# Antibody Fv against an Enterobacterales DNA-binding protein

Target, a DNA-binding protein from Enterobacterales: MPAHKIPAVLVNDDPKNIVTDELLRKYGTRMTLDEACSEIGVKSDSVAKRIGQVRYRHYALTRQLESARVFSGKNTFFWTESIARIISEGNSDEISIFN

Starting Fv, numbered sequentially along each chain: VH: EVQLQQSGAELVRAGSSVKMSCKASGYTFTSYNMNWVKQRPGQGLEWIGYIDPDDGDTKYNEKFKGKTTLTVDKSSSTAYMQLRSLTSEDSAVYFCARSDRRRLHRQFHYWGQGTTLTVSS VL: DIQMTQTTSSLSASLGDRVTISCRASQDVYMNLNWYQQKPDGTVSLLIYYAIRLQSGVPSRFSGSGSGTDYSLTISNLEQEDIATYFCQQSDSLPRTFGGGTKLEIK

A model of the two together, with the target as the first chain:
């Protein structure tokens, strides 16, 4: 019962590629706030209070989330690839601030 | 060094309640979820639930709702699990285990040594 | 609930052998798949996380593979200390669920 191979790219220990592919498979190209926060490991309410506010832009996570936002009419989404980058490059110390 | 030290073995009567503990050291207690896992003799592992020590938020496996209460004491870095209305089906080894919320770190990285519960009729 | 199936409950092999333990999920777990070792004395430790990542301090003879619903743990060059029960676990969804375990014995 063989495991499925990761296609064509020899990237066994590169979590950026794997996380991106898996999140795209799970959510498509855009994620809701709740989906993004769940995957990052922060609380949606904490992020909602801080994102878009100048006083919180000194946190890298705030800037990363703001640059990942996509507005579609009245709704806010986040580019899945940007969220995958946050997860792969994330600093655990900064994430605890939004908990 | 991260350590999870669980309370000692318990022998209790059916119908009673028991409360066991998991004392954490070597890390910031409120930064990680504390999970509880049941293992009956010769059987596999069942996830009971977790508690977020920061705000006390809990998530329970539906199977264990009503049976189990998870709590923490932040000042002593200790998580507790209470089991009520004990039956022989509750006889098992119970583990605490630490996990993160982040996608790449949701594994149960550190485990306690287990607490054996024996429920007598 | 996501069911995790380890179809081989017990397995016997010789020192130096290469063994593969399989784990199947009832639905995609998106690489959120972990492997644990339970020694005969009952202690549990993490071996592999995120399907393929070797935990620090774990011997390199352990490796994980798979994606989607099909995952495997491979142990190369079996040693006496590898006598244990091996569990897979999905951490994609709540409730967290474990496979039934594969008990490994050395002939």
């Amino acid at each position: 019962m063989p495991a499925h191979k990761i296609p064509a790219v020899l990237v066994n220990d590169d979590p950026k590629n794997i996380v991106t592919d898996e999140l795209l498979r799970k959510y498509g190209t855009r994620m809701t706030l709740d989906e993004a926060c769940s995957e990052i490991g922060v609380k949606s309410d904490s992020v909602a209070k801080r994102i878009g506010q100048v006083r919180y832009r000194h946190y890298a996570l705030t800037r990363q989330l703001e640059s990942a936002r996509v507005f579609s009419g009245k709704n806010t989404f986040f580019w899945t690839e940007s969220i995958a980058r946050i997860i792969s490059e994330g600093n655990s110390d900064e994430i605890s601030i939004f908990n | 060094e991260v350590q999870l030290q669980q309370s000692g073995a318990e022998l209790v009567r059916a119908g009673s309640s028991v409360k066991m503990s998991c004392k954490a050291s070597g890390y910031t207690f409120t930064s990680y979820n504390m999970n509880w896992v049941k293992q009956r003799p010769g059987q596999g592992l069942e996830w009971i639930g977790y508690i977020d020590p920061d705000d006390g938020d809990t998530k329970y496996n539906e199977k264990f709702k009503g049976k189990t209460t998870l709590t923490v004491d932040k000042s002593s870095s200790t998580a507790y699990m209470q089991l009520r209305s004990l039956t022989s089906e509750d006889s098992a080894v119970y583990f605490c285990a630490r996990s993160d919320r982040r996608r790449l770190h949701r594994q149960f990285h550190y485990w306690g040594q287990g607490t054996t519960l024996t429920v007598s009729s | 609930d996501i069911q995790m199936t380890q179809t081989t409950s017990s397995l016997s092999a010789s020192l130096g052998d290469r063994v593969t333990i399989s784990c199947r999920a009832s639905q995609d777990v998106y690489m959120n798949l972990n492997w644990y070792q339970q020694k005969p004395d009952g202690t549990v430790s993490l071996l592999i996380y995120y399907a393929i990542r070797l935990q620090s301090g774990v011997p390199s003879r352990f490796s994980g593979s798979g994606s989607g619903t099909d995952y495997s743990l491979t142990i190369s060059n079996l040693e006496q200390e590898d006598i244990a029960t091996y569990f897979c676990q999905q951490s994609d969804s709540l409730p967290r669920t474990f496979g039934g375990g594969t008990k490994l014995e050395i002939k």

All structures and binding outcomes here are computed, and none has been checked by experiment.

## CDR-L1 and CDR-H3

The first mutant is VL Y30Q, replacing a tyrosine that lies against target R25 and K26. With it introduced, predicted affinity falls sharply. Glutamine only grazes target E22, and the Fv repositions, gaining VH contacts with target S96 and K43 but losing those with G41 and L23. The ring probably gives the long R25 and K26 side chains a surface that glutamine cannot. The starting design remains the parent.

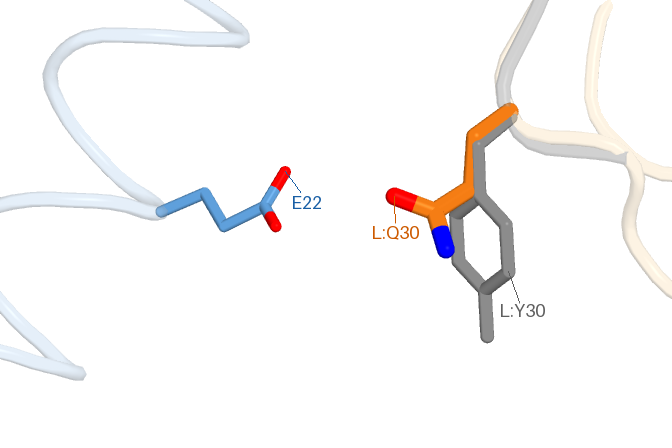
VL Y30Q near target E22, with the old binder laid onto the new pose; old side chains are gray, new ones orange and target residues blue. In every panel, a dashed line is a polar contact in that particular model; the text counts only contacts that most of the models share.

Next comes VH R103A with VL Y30F/D92R. VH R103 contacts target L23 and holds E39 through a salt bridge and a backbone hydrogen bond, while VL D92 pairs with target K26 beside Y30. In silico, this set should lower affinity greatly. No reliable complex emerges. Losing the salt bridges and putting arginine near a lysine are plausible causes, but they cannot be separated.

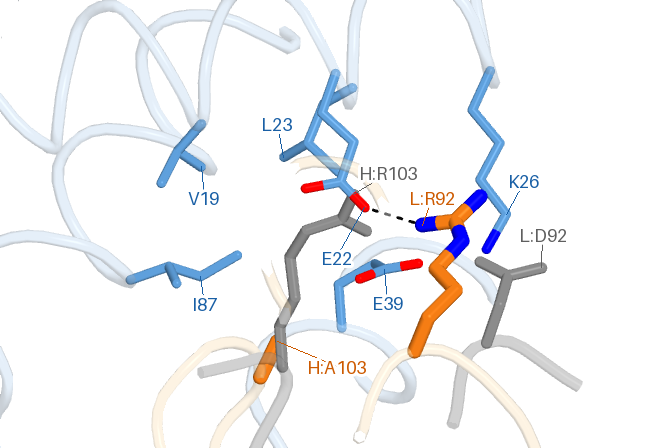
VH R103A and VL D92R, with target E22, L23, K26 and E39.

VH D55Q/R103L with VL M31E alters the partners of target K43, E39 and I18/E22, respectively. The modelled verdict is probably a large loss in affinity. The Fv has no dependable placement. Charge may explain this, since the VH substitutions remove ionic partners and VL E31 would put an acid near target E22.

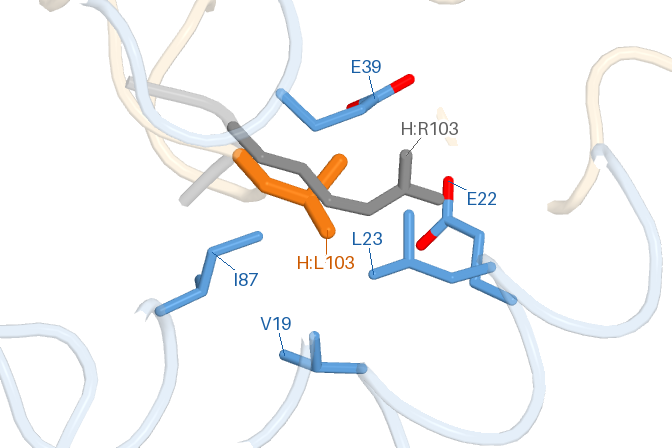
VH R103L, with target V19, E22, L23, E39 and I87.

VH R101Y/R103K with VL Y30H changes R101, which rests on target G41 and N99, along with the residues facing E39 and R25/K26. Predicted affinity drops steeply, and the binding mode is unresolved. Keeping a positive charge at VH 103 is not enough in this combination, though either other substitution could be responsible.

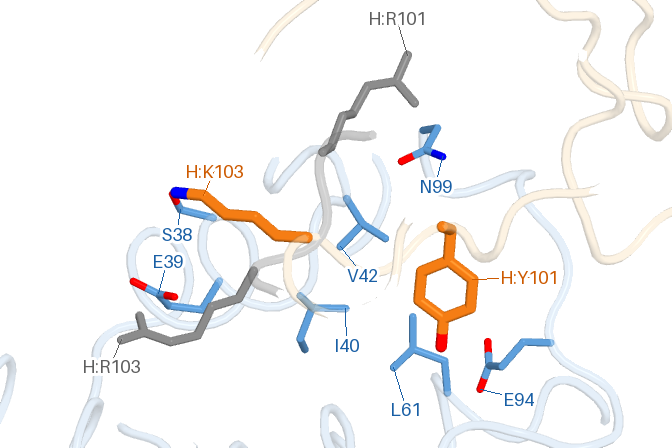
VH R103K and R101Y, with target S38, E39, I40 and N99.

In VH R102Y/R103M/R106N, the outer substitutions replace R102, which touches target S92 and I95, and R106, which hydrogen bonds to the target S38 backbone. The model expects much weaker binding and finds no convincing arrangement. Every mutant lacking VH R103 has fared badly, which suggests that it anchors the loop, although it is never changed alone.

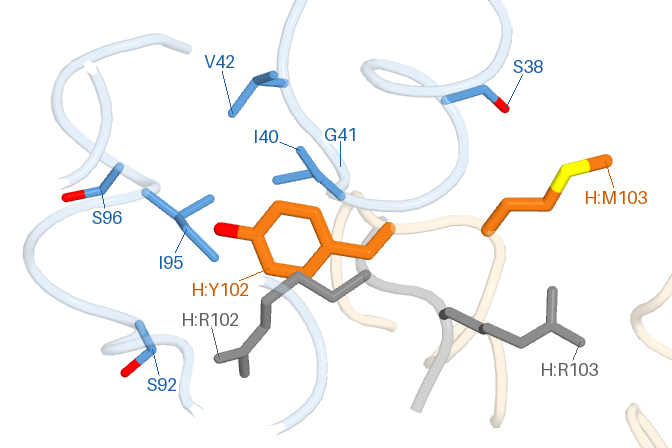
VH R103M and R102Y laid onto the earlier design's pose, with target S38, G41, S92 and I95.

## CDR-L2 and CDR-L3

VL Y50F removes the hydroxyl from a ring lying over target I18 and V19. The prediction is probably no real difference in affinity. Phenylalanine keeps the same contacts, so this hydrophobic patch seems to need only the ring. The parent retains tyrosine.

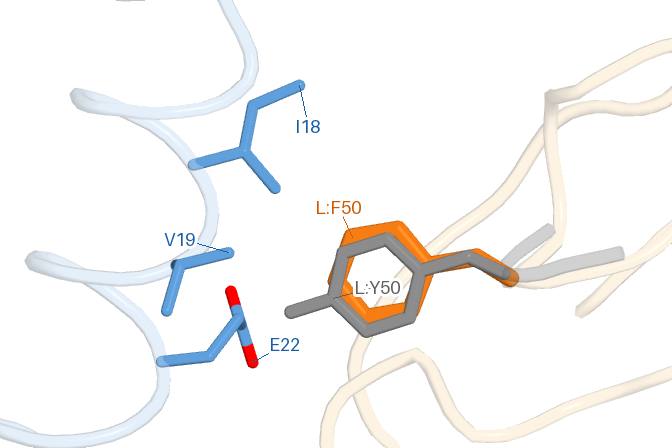
VL Y50F, with target I18, V19 and E22.

VL D92S replaces the aspartate that forms a salt bridge with target K26. With serine introduced, computed affinity falls. It merely brushes target E22 and K26. As the Fv moves, VH R103 gains a salt bridge to target E22 but loses its backbone bond to E39, and VH L104 leaves target V19. The D92 charge pair probably helps hold the whole interface in register, and it stays.

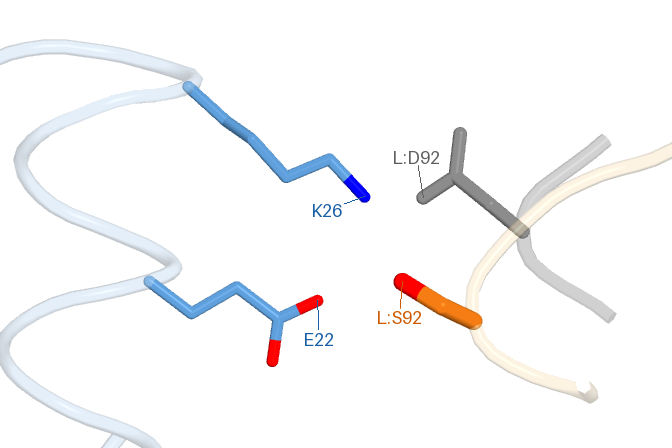
VL D92S, with target E22 and K26.

VL R96Y changes a residue with no persistent target contact. In silico, it should raise affinity. Tyrosine makes no lasting contact either, although the Fv settles differently, so direct contacts do not explain the gain. An effect on loop support or VH–VL packing is possible. This mutant becomes the parent.

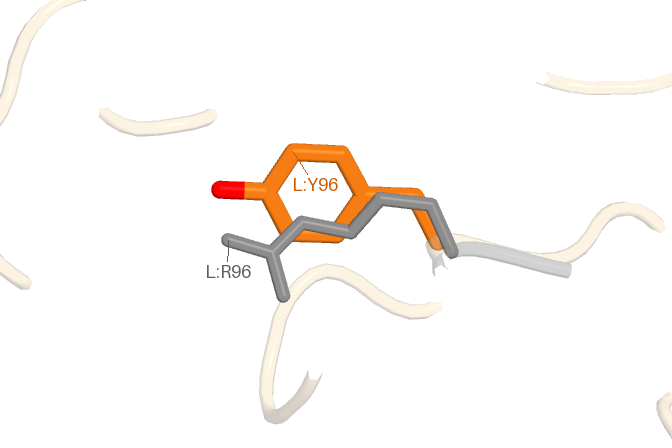
VL R96Y, with no target residue close enough to be drawn.

## CDR-H1 and CDR-H3

VH S31N/N33Y/D100N alters positions that have no regular contact with the target. The computed result is probably no real change in affinity. N31 just reaches target S96, while Y33 and N100 stay clear. In a shifted complex, VH R102 bonds to the target G90 backbone and VH R103 leaves L23, perhaps an even trade. The parent is unchanged.

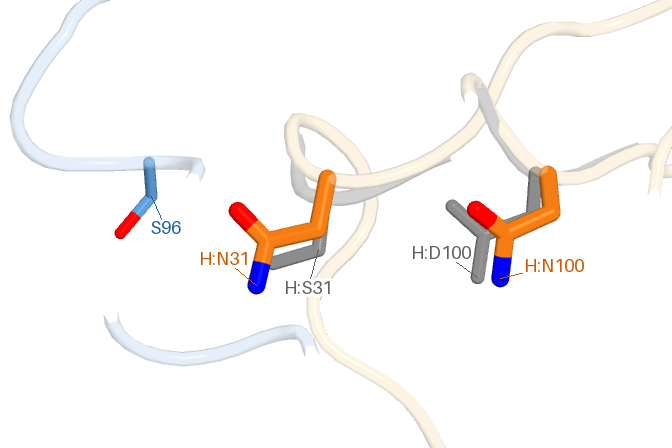
VH D100N and S31N, with target S96.

VH D100N/R102I/L104I pairs the same D100 substitution with changes to R102, now against target I95, and L104, against target V19 and I87. With these introduced, predicted affinity rises. I102 covers both target I87 and I95, I104 keeps the leucine's partners, and N100 lightly touches target S92. The Fv shifts, with VH R103 gaining a hydrogen bond to target S38 and leaving L23, and VH R101 losing one to N99. Branched nonpolar side chains plausibly suit this isoleucine-rich surface, though no substitution can be credited alone. All three pass into the new parent.

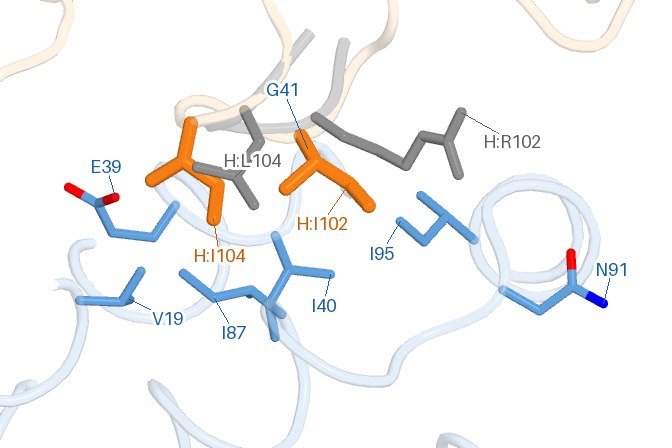
VH R102I and L104I, with target V19, I87 and I95.

## The VL edge and the VH loops

VL M31S shortens a side chain that lies on target I18 and E22. In silico, it should not alter affinity. Serine hydrogen bonds to E22, while VL I52 takes up contact with I18. The polar bond and the neighbour's packing may offset the lost methionine. The parent keeps M31.

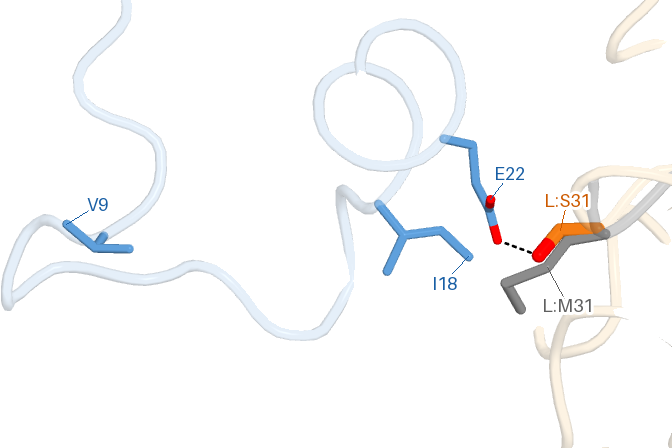
VL M31S, with target V9, I18 and E22.

VL I52R replaces a residue that only skims target I18. The prediction is probably little difference in affinity. Arginine is equally peripheral, which may explain the tolerance. The Fv shifts so that VH R98 and N100 engage target D93 and VH H105 meets S92, without net benefit. The substitution is not kept.

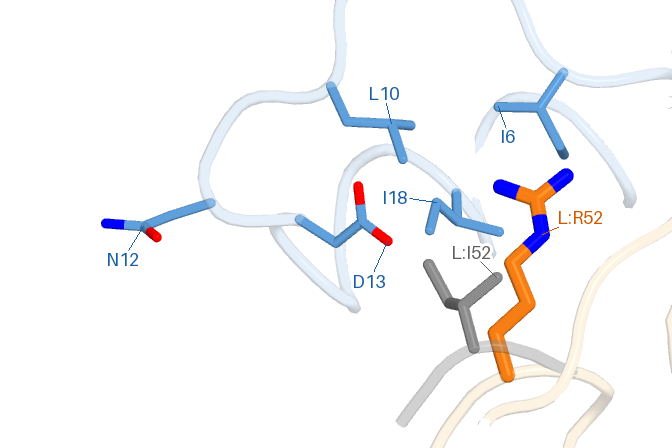
VL I52R, with target N12, D13 and I18.

VH D52N with VL Y30H/R53H changes the ring on target R25/K26 and two marginal residues, VH D52 near target N99 and VL R53 near target P15 and V19. Modelled affinity falls sharply, and no trustworthy complex forms. Given the Y30Q result, loss of the tyrosine is the leading suspect, though it is not isolated here.

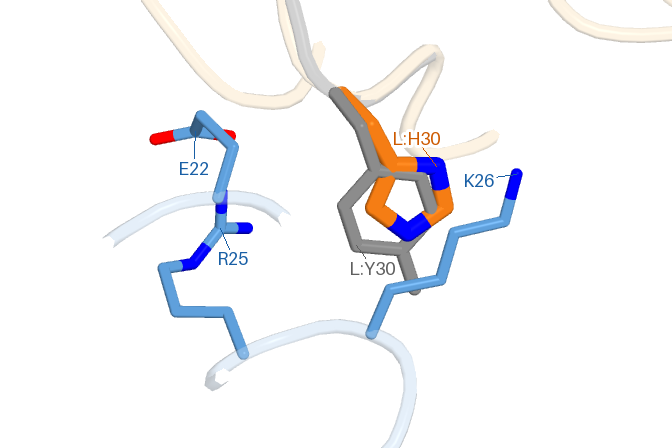
VL Y30H laid onto the earlier design's pose, with target E22, R25 and K26.

VH S31N with VL M31S/S91T changes a serine at the fringe of target D93, the methionine on target I18/E22, and a serine with no stable contact. These should leave computed affinity about level. VH N31 hydrogen bonds to target D93 and VL S31 to E22, while VL T91 stays clear. VH H105 gains a bond to the target I87 backbone, but VH R106 loses its bond to S38. The new bonds may gain little over bonding to water, and the parent stands.

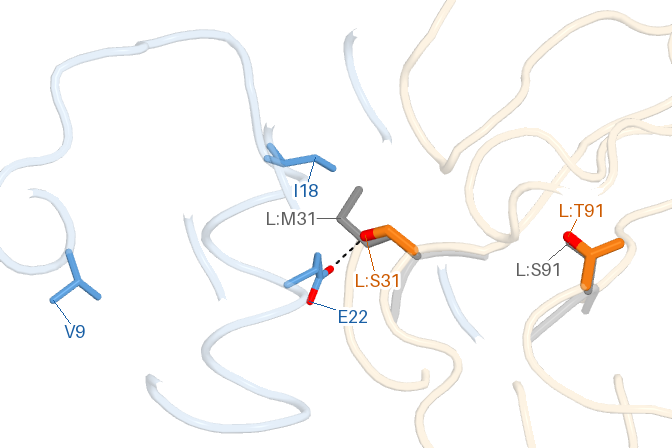
VL M31S and S91T, with target V9, I18 and E22.

VH S31N/N100D/I104L changes S31 and N100, which lightly touch target D93 and S92, and I104, which spans target V19 and I87. The modelled outcome is probably a loss in affinity. N31 and D100 remain marginal, and L104 keeps V19 but loses I87. Since S31N also appears in neutral mutants, the two reversions are the likelier cause. Leucine did reach I87 earlier, so its fit may depend on the surrounding loop. The parent is retained.

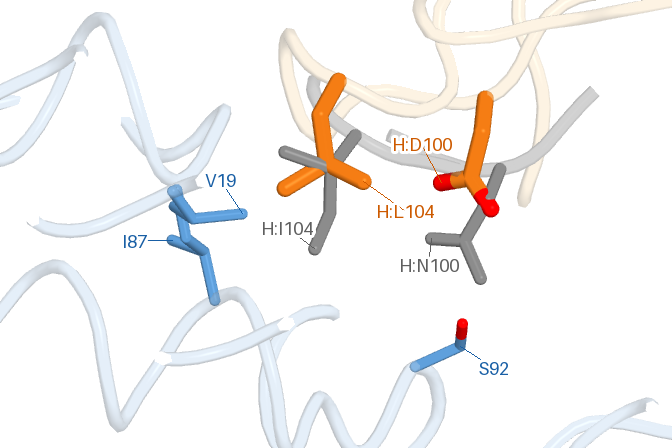
VH I104L and N100D, with target V19, I87 and S92.

## The whole interface

The best design carries VH D100N/R102I/L104I and VL R96Y. It has a confidently modelled interface and is predicted to bind better than the starting Fv.

Final sequence: VH: EVQLQQSGAELVRAGSSVKMSCKASGYTFTSYNMNWVKQRPGQGLEWIGYIDPDDGDTKYNEKFKGKTTLTVDKSSSTAYMQLRSLTSEDSAVYFCARSNRIRIHRQFHYWGQGTTLTVSS VL: DIQMTQTTSSLSASLGDRVTISCRASQDVYMNLNWYQQKPDGTVSLLIYYAIRLQSGVPSRFSGSGSGTDYSLTISNLEQEDIATYFCQQSDSLPYTFGGGTKLEIK

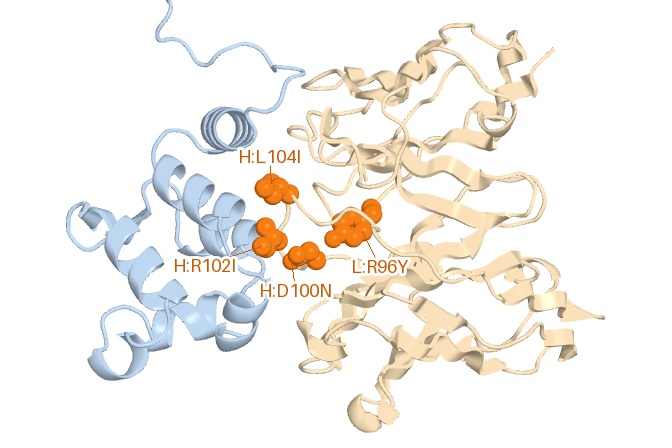
The final complex, with the target pale blue, the binder pale orange and side chains that differ from the start as orange spheres.

The predictions favor a nonpolar CDR-H3 surface against target V19, I87 and I95, supplied by isoleucines at VH 102 and 104 alongside a neutral N100. Around it they favor tyrosine at VL 30 against target R25/K26, aspartate at VL 92 for K26, and arginine at VH 103 for E39, although the last rests on combined substitutions. The final model also pairs VH D55 with target K43 and VL D28 with target R25. Tyrosine is preferred over arginine at VL 96, despite lacking steady target contact.

VL 50 accepts either tyrosine or phenylalanine, and VL 31 and 52 tolerate the polar replacements tried alone. Extra hydrogen bonds at the rim bring no predicted gain. The changes to avoid are replacing VL Y30 with a smaller polar residue, removing the charge partners of target K26 or E39, and loosening the packing on target I87.